# Point mutations in a nanobody modelled against a SiaC family protein

The target is a SiaC family regulatory phosphoprotein domain-containing protein from Flavobacteriales.

Target sequence: MDNNLSNNLLIKEGKNTPKVVGNTNLSELIFKGNSYPENVLQFYTPIFNWIEELKNEKNEITVDCQFYYIASSSVIAFLKLLQKVESTFEKENIKFIWKYEEGDDDIKKIGQDYSTILNTPIEIIEVEES

Starting nanobody, numbered sequentially along the chain: DVQLQASGGGSVQAGGSLRLSCVASQNLGTDVVRGWYRQVPGSQRERVALIFFDLTFYAGSVEGRFTISRDNAKNSIYLQMNNLKPEDSAVYYCRAEEGDVYWGQGTQVTVSS

Predicted complex (target, then binder):
């Protein structure tokens, strides 16, 4: 009936950390906000764990990201997270979406860097400033 | 406008080593993806190794044999190629991506049996 609800990931937006929503039923992982936690490993570890557990129930995933600011340590951790997705799911079953606000060349550049390094295409999307 | 100058190619017997160098015309930050690609005639360029911050990434066919490194003081990246095989023979190109993509002119590596 609703046996997938126990596997959802819900991280509320914090002072230095983004909102993160992992919806198991939809196979979606959504990031929105800023990422400069004092302990980057501690923040990202639960998200890595959720990705590994998702494989037990799904064979596909969409990762949808909109960062307004992301510190270098988070840039590195997030790259490793996307690589974890690549090693966990087949490439044809992965969708990466990277959103940046109009005029934010720094965030756009990071998405382009990820696209160069990763083997899965990234849809890089300009969105209106809010 | 970034210019890249690749060097260090040559001929070597199988099992040998070579070290490639790529100098950029200006300082590039560690957040700039740099790397090496290679191409044999009639094929597309294939990714060999990339460096981004302290992270390195290798094609499966070269992992364990090739090492990419960076010297920021010299605006340079390097590719140490050990235990070379005939299938490593190609033109090697260095690449940098900072907004636009920049390529070096290429340096020939030839590995004989």
């Amino acid at each position: 009936m609703d046996n997938n609800l126990s596997n959802n990931l819900l991280i509320k937006e914090g002072k230095n950390t983004p909102k993160v929503v992992g919806n198991t039923n939809l196979s979606e992982l959504i990031f929105k906000g800023n990422s400069y936690p004092e302990n980057v490993l501690q923040f990202y570890t639960p998200i890595f764990n959720w990705i590994e557990e998702l494989k037990n129930e799904k064979n596909e995933i969409t990762v949808d990201c909109q960062f307004y600011y992301i510190a270098s340590s988070s840039v590195i951790a997030f790259l490793k997270l996307l690589q974890k997705v690549e090693s966990t799911f087949e490439k044809e079953n992965i969708k990466f979406i990277w959103k940046y606000e109009e005029g934010d060349d720094d965030i756009k550049k990071i998405g382009q860097d990820y696209s160069t390094i990763l083997n899965t295409p990234i849809e890089i999307i300009e969105v209106e400033e809010s | 406008d970034v210019q890249l100058q690749a060097s260090g190619g040559g001929s070597v017997q199988a099992g040998g080593s070579l070290r490639l160098s790529c100098v950029a015309s200006q300082n590039l930050g560690t957040d700039v993806v740099r790397g090496w690609y290679r191409q044999v005639p009639g094929s597309q360029r294939e990714r060999v190794a990339l460096i981004f911050f302290d992270l390195t990434f290798y094609a499966g066919s070269v992992e364990g044999r090739f090492t990419i490194s960076r010297d920021n003081a010299k605006n340079s990246i390097y590719l140490q190629m050990n235990n070379l095989k005939p299938e490593d023979s190609a033109v090697y190109y260095c690449r940098a991506e900072e907004g636009d993509v920049y390529w070096g002119q290429g340096t020939q590596v030839t590995v004989s049996s």

All structures and effects described here are computed predictions, and none has been measured.

## 1. E97S

The CDR3 mutation E97S is predicted to strengthen binding relative to the starting nanobody. Glu97 has no lasting partner, whereas Ser97 lightly touches target Asp113 and Thr116. The binder also shifts, and its Leu55 leaves target Ile76. A small, neutral side chain probably sits more easily beside the acidic Asp113 than a second negative charge does. This variant becomes the reference, the best design so far, on which further mutations are made.

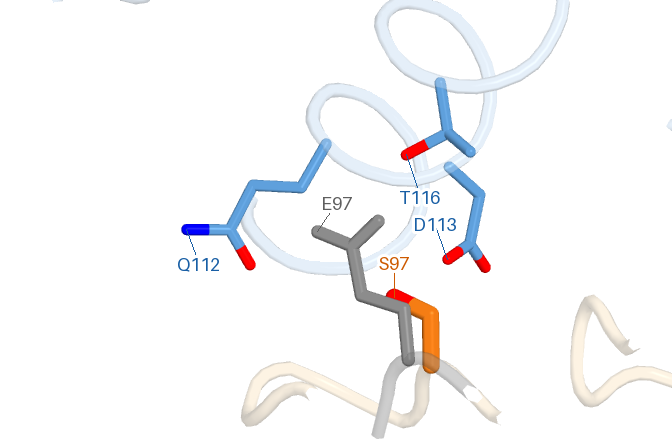
E97S with target Gln112, Asp113 and Thr116, showing the old side chain in gray, the new one in orange and target residues in blue. Each close-up shows one of several predicted models, with close polar atoms joined by dashes; a bond that most other predictions lack is treated as absent in the text.

## 2. L50F

With L50F in CDR2, the modelled interaction gets much weaker. Leu50 rests against Thr116 and Ile117 on a target helix, but the variant cannot be placed reliably on the target. Both side chains are hydrophobic, so the likely problem is the bulk and rigidity of the ring.

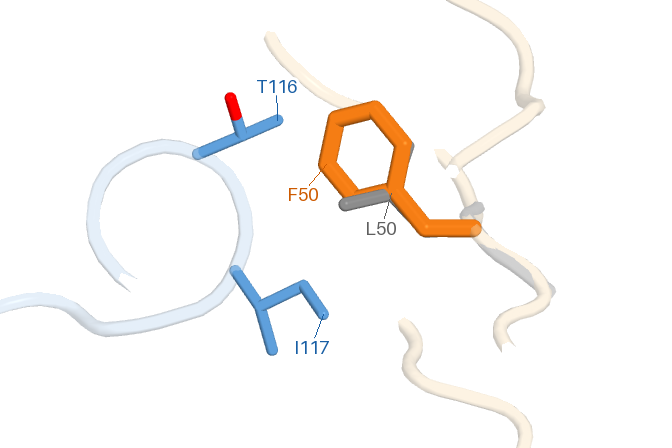
L50F beside target Thr116 and Ile117.

## 3. V33K

V33K, in CDR1, is predicted to weaken binding sharply. Val33 lies against target Asp113 and Ile117, and with lysine no dependable binding arrangement emerges. Although lysine could in principle pair with the aspartate, a long, charged side chain appears ill-suited to a close contact with isoleucine.

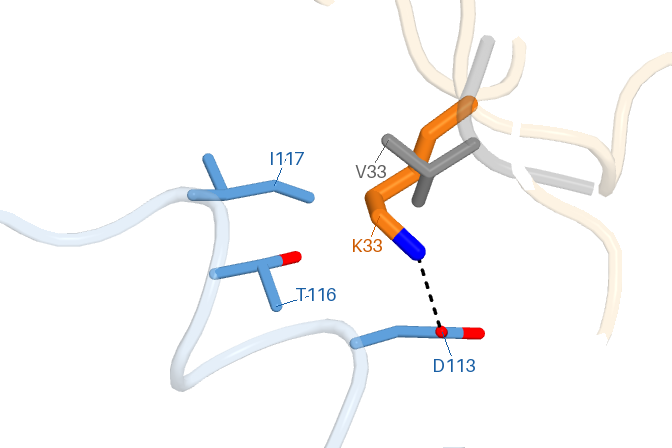
V33K with target Asp113, Thr116 and Ile117.

## 4. R95K

The modelled interaction becomes far weaker with the CDR3 mutation R95K. Arg95 and Lys95 both only graze target Thr116, so the contacts do not explain the loss. Keeping the positive charge is evidently not enough.

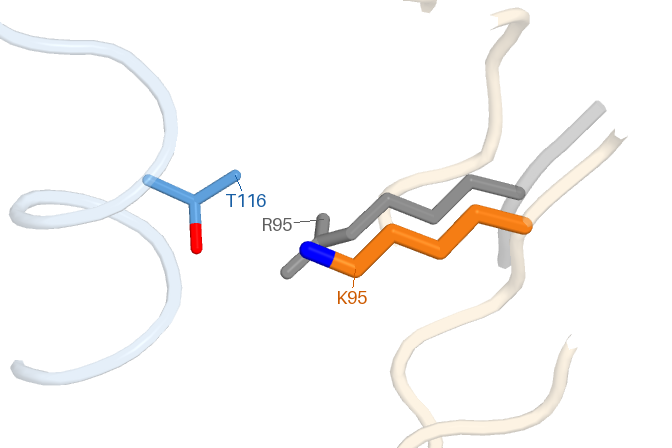
R95K next to target Thr116.

## 5. E98W

A large drop in predicted binding follows E98W, also in CDR3. Glu98 makes marginal contact with target Lys109, while Trp98 finds no stable partner. The mutation may give up an attraction between opposite charges and leave a large ring with nothing to cover.

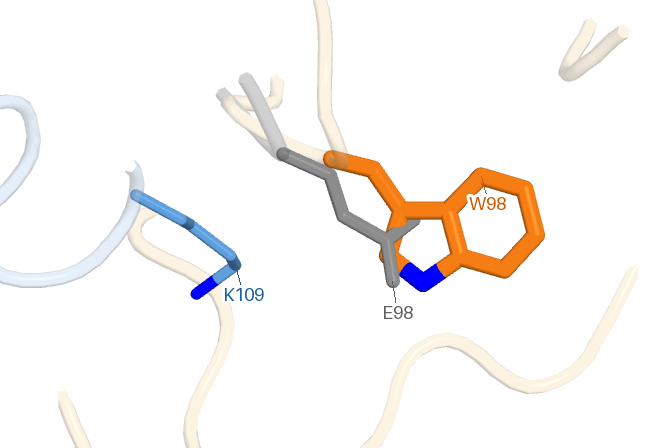
E98W near target Lys109.

## 6. F53M

In CDR2, F53M is predicted to weaken binding. Phe53 covers the helical target residues Ser72 and Ile76, and Met53 retains only Ile76. A flexible chain presumably covers this surface less well than a flat ring, even though it remains hydrophobic.

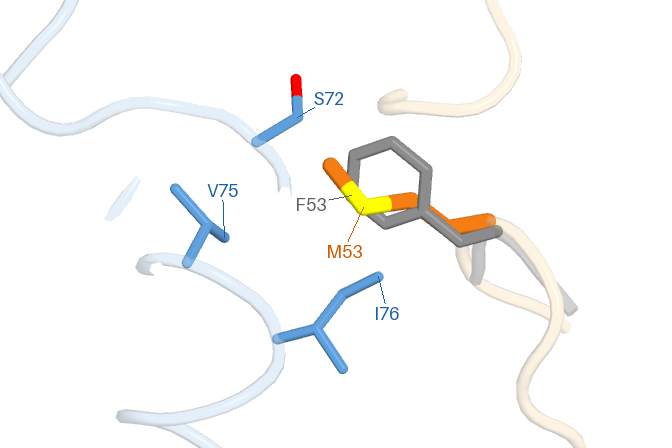
F53M with target Ser72, Val75 and Ile76.

## 7. F52G

F52G, at the neighbouring CDR2 position, makes the modelled interaction much weaker. Phe52 sits on a hydrophobic patch formed by target Val75, Leu79 and Ile117, and the variant has no well-defined bound position. Glycine leaves no side chain to bury that patch and may also loosen the loop.

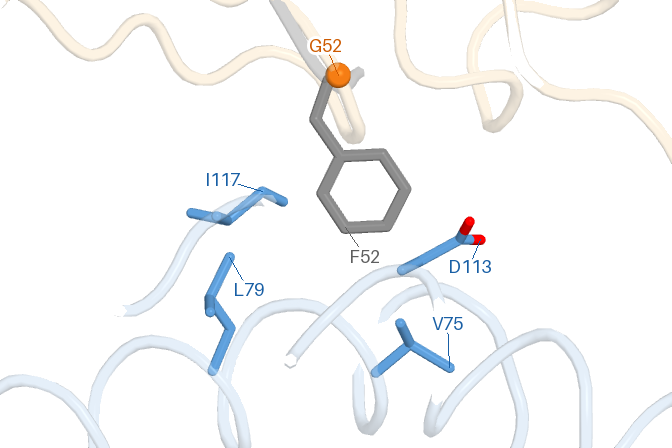
F52G superimposed on the reference pose, with target Val75, Leu79, Asp113 and Ile117.

## 8. F53H

Predicted binding falls steeply with F53H in CDR2. Where Phe53 meets target Ser72 and Ile76, the histidine variant yields no trustworthy complex. Histidine keeps a flat ring but is smaller and more polar, which suggests that this site needs hydrophobicity as well as shape.

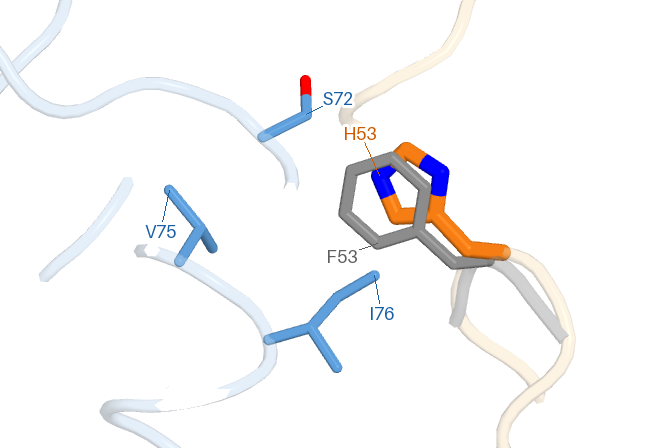
F53H overlaid on the reference pose, with target Ser72, Val75 and Ile76.

## 9. F52Y

With F52Y in CDR2, the modelled interaction gets much stronger. Tyr52 keeps the contacts of Phe52 with target Val75, Leu79 and Ile117 and also reaches Asp113. Tyrosine plausibly suits the boundary between a hydrophobic patch and an acidic residue, offering a ring to one and a hydroxyl to the other, although no steady hydrogen bond appears in this variant. E97S/F52Y becomes the reference.

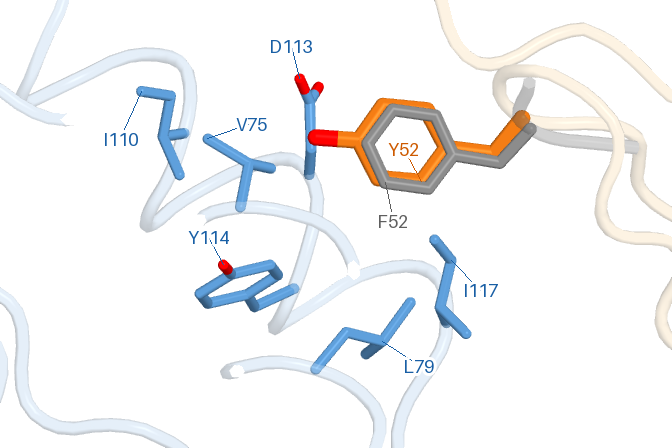
F52Y among target Val75, Leu79, Ile110, Asp113, Tyr114 and Ile117.

## 10. F57L

The CDR2 mutation F57L is predicted to weaken binding greatly. Phe57 presses against target Leu79 and Ile117, whereas Leu57 merely brushes Gln83 and Ile117. Elsewhere, binder Tyr52 gains contact with target Ile76 and a hydrogen bond to Asp113, and binder Leu55 meets target Leu79. These additions apparently cannot replace the coverage given by the larger ring.

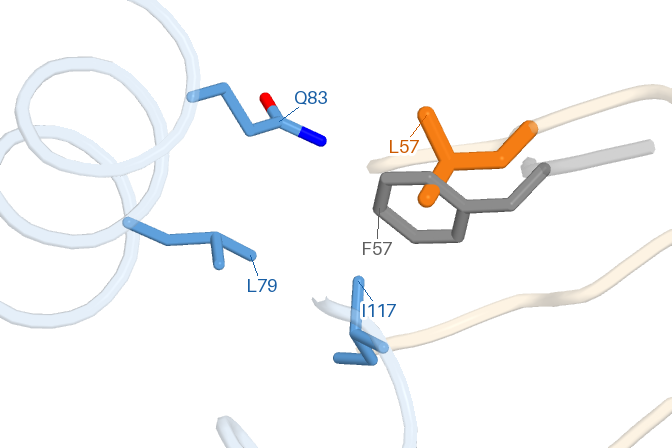
F57L with target Leu79, Gln83 and Ile117.

## 11. V33F

V33F in CDR1 leaves the modelled interaction far weaker. Val33 fits against target Asp113 and Ile117, but the phenylalanine variant has no reliable placement. Since a charged and a hydrophobic replacement both fare badly, and both are larger than valine, limited space is the simplest reading.

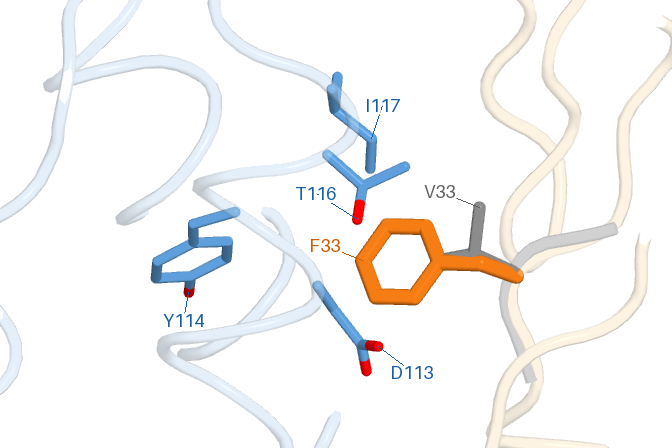
V33F superimposed on the reference pose, with target Asp113, Tyr114, Thr116 and Ile117.

## 12. F53E

Binding is expected to be much weaker with the CDR2 mutation F53E. The ring that covers target Ser72 and Ile76 is gone, and the position of the binder becomes uncertain. Burying a carboxylate against isoleucine is probably costly, in line with the result for polar histidine.

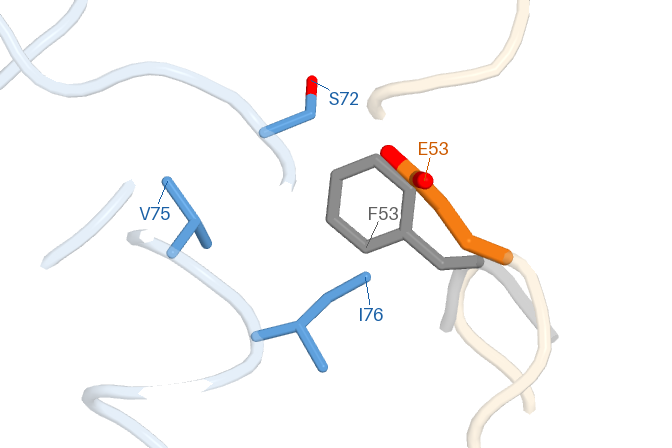
F53E overlaid on the reference pose, with target Ser72, Val75 and Ile76.

## 13. R95H

In CDR3, R95H is predicted to weaken binding severely. His95, like Arg95, only skims target Thr116. Other binder residues even gain contacts: Asp31 forms a salt bridge with target Lys109, Tyr52 hydrogen-bonds to target Asp113, and Leu55 rests on target Ile76. None of this accounts for the loss. As lysine is also a poor substitute, arginine may have an indirect role, perhaps supporting the loop.

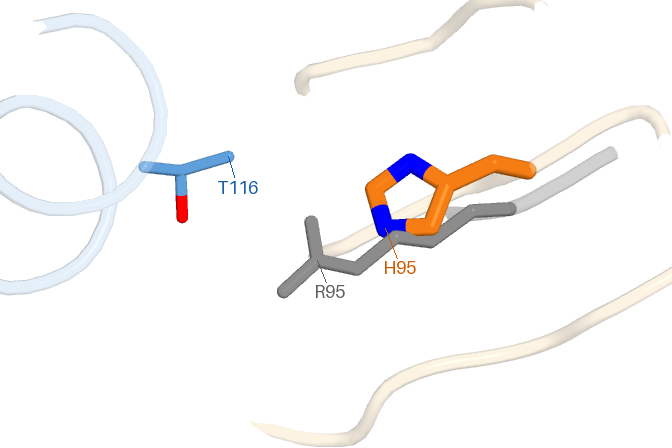
R95H next to target Thr116.

## 14. S97I

The modelled interaction gets much weaker with S97I in CDR3. Ser97 lightly touches target Lys109, Asp113 and Thr116 in the reference, while Ile97 sits firmly against Thr116. Binder Tyr52 gains a hydrogen bond to target Asp113, but binder Val33 loses target Ile117. The branched side chain may act as a wedge that disturbs nearby packing.

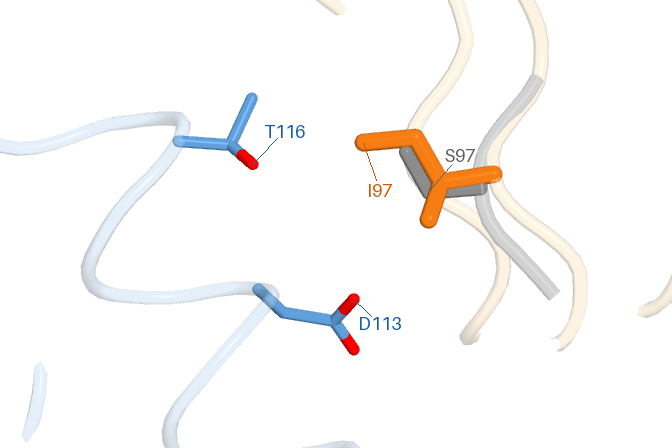
S97I with target Asp113 and Thr116.

## 15. S97R

S97R, at the same position, is predicted to weaken binding. Arg97 trades the light contacts of serine for packing and a hydrogen bond with target Gln112. A salt bridge also joins binder Asp31 to target Lys109, and binder Tyr52 hydrogen-bonds to target Asp113. These gains leave the outcome unexplained, though accommodating a long, flexible side chain may cost more than they return.

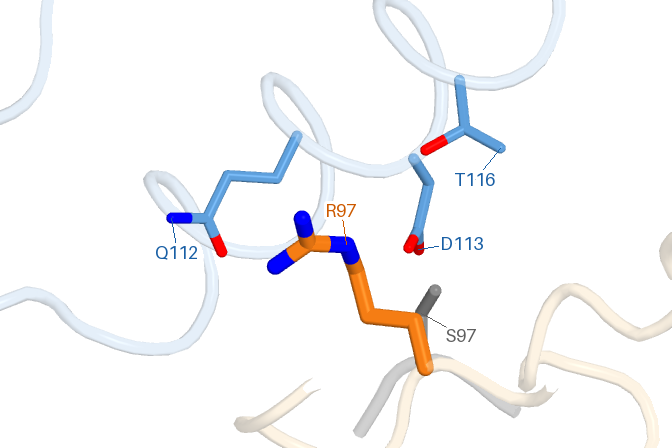
S97R with target Gln112, Asp113 and Thr116.

## 16. F53L

F53L in CDR2 greatly weakens the modelled interaction. Leu53 keeps the contact of Phe53 with target Ile76 but exchanges Ser72 for Val75. The binder shifts, and its Val33 separates from target Ile117. The phenyl ring may therefore help to set the orientation of the whole nanobody.

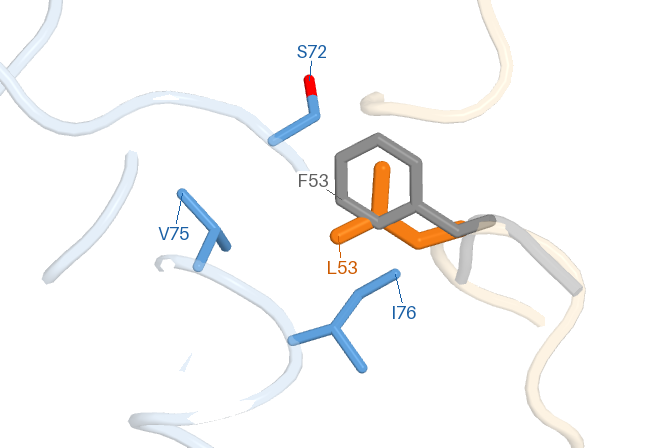
F53L beside target Ser72, Val75 and Ile76.

## 17. F53M

F53M, now made in the reference carrying Tyr52, is predicted to weaken binding by a wide margin. Met53 lies against target Val75 and Ile76 and, like leucine, loses the contact of Phe53 with Ser72. The penalty is larger than in variant 6, suggesting that the cost of a mutation depends on its neighbours.

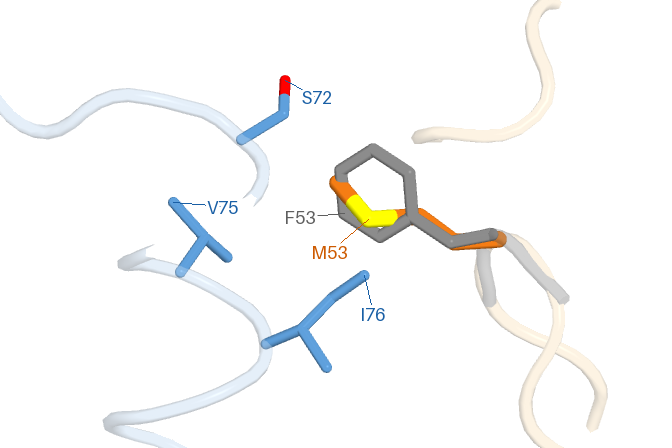
F53M with target Ser72, Val75 and Ile76.

## Final design and what the predictions favor

The best design overall is E97S/F52Y, which has a confidently modelled interface and much stronger predicted binding than the starting nanobody.

Final sequence: DVQLQASGGGSVQAGGSLRLSCVASQNLGTDVVRGWYRQVPGSQRERVALIYFDLTFYAGSVEGRFTISRDNAKNSIYLQMNNLKPEDSAVYYCRASEGDVYWGQGTQVTVSS

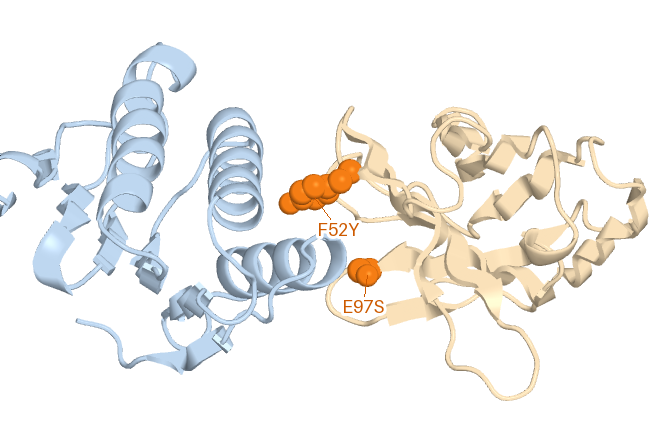
The final complex, with the target in pale blue, the binder in pale orange and the mutated Tyr52 and Ser97 as orange spheres.

The predictions favor an aromatic CDR2 covering the largely hydrophobic helical surface of the target. Binder Tyr52 spans target Val75, Leu79, Asp113 and Ile117, binder Phe53 covers target Ser72 and Ile76, and binder Phe57 lies on target Leu79 and Ile117. Tyrosine is preferred at 52, and phenylalanine outperforms each replacement tried at 53 and 57.

Around these rings, modest size is favored: aliphatic Val33 and Leu50 of the binder against target Ile117, and a small, neutral serine at binder position 97. Binder Arg95 and Glu98 are best retained despite their faint contacts. The final model also has hydrogen bonds from the backbone of binder Asp31 to target Lys109, and from framework Arg47 to target Asn119 and the backbone of Thr116 and Ile117, although no variant tests either position.

The predictions argue against enlarging binder positions 33, 50 or 97, removing the rings at 52, 53 or 57, and placing a polar side chain at 53. New hydrogen bonds or salt bridges are not by themselves a reason to accept a mutation, since several variants gain them and are still predicted to bind more weakly.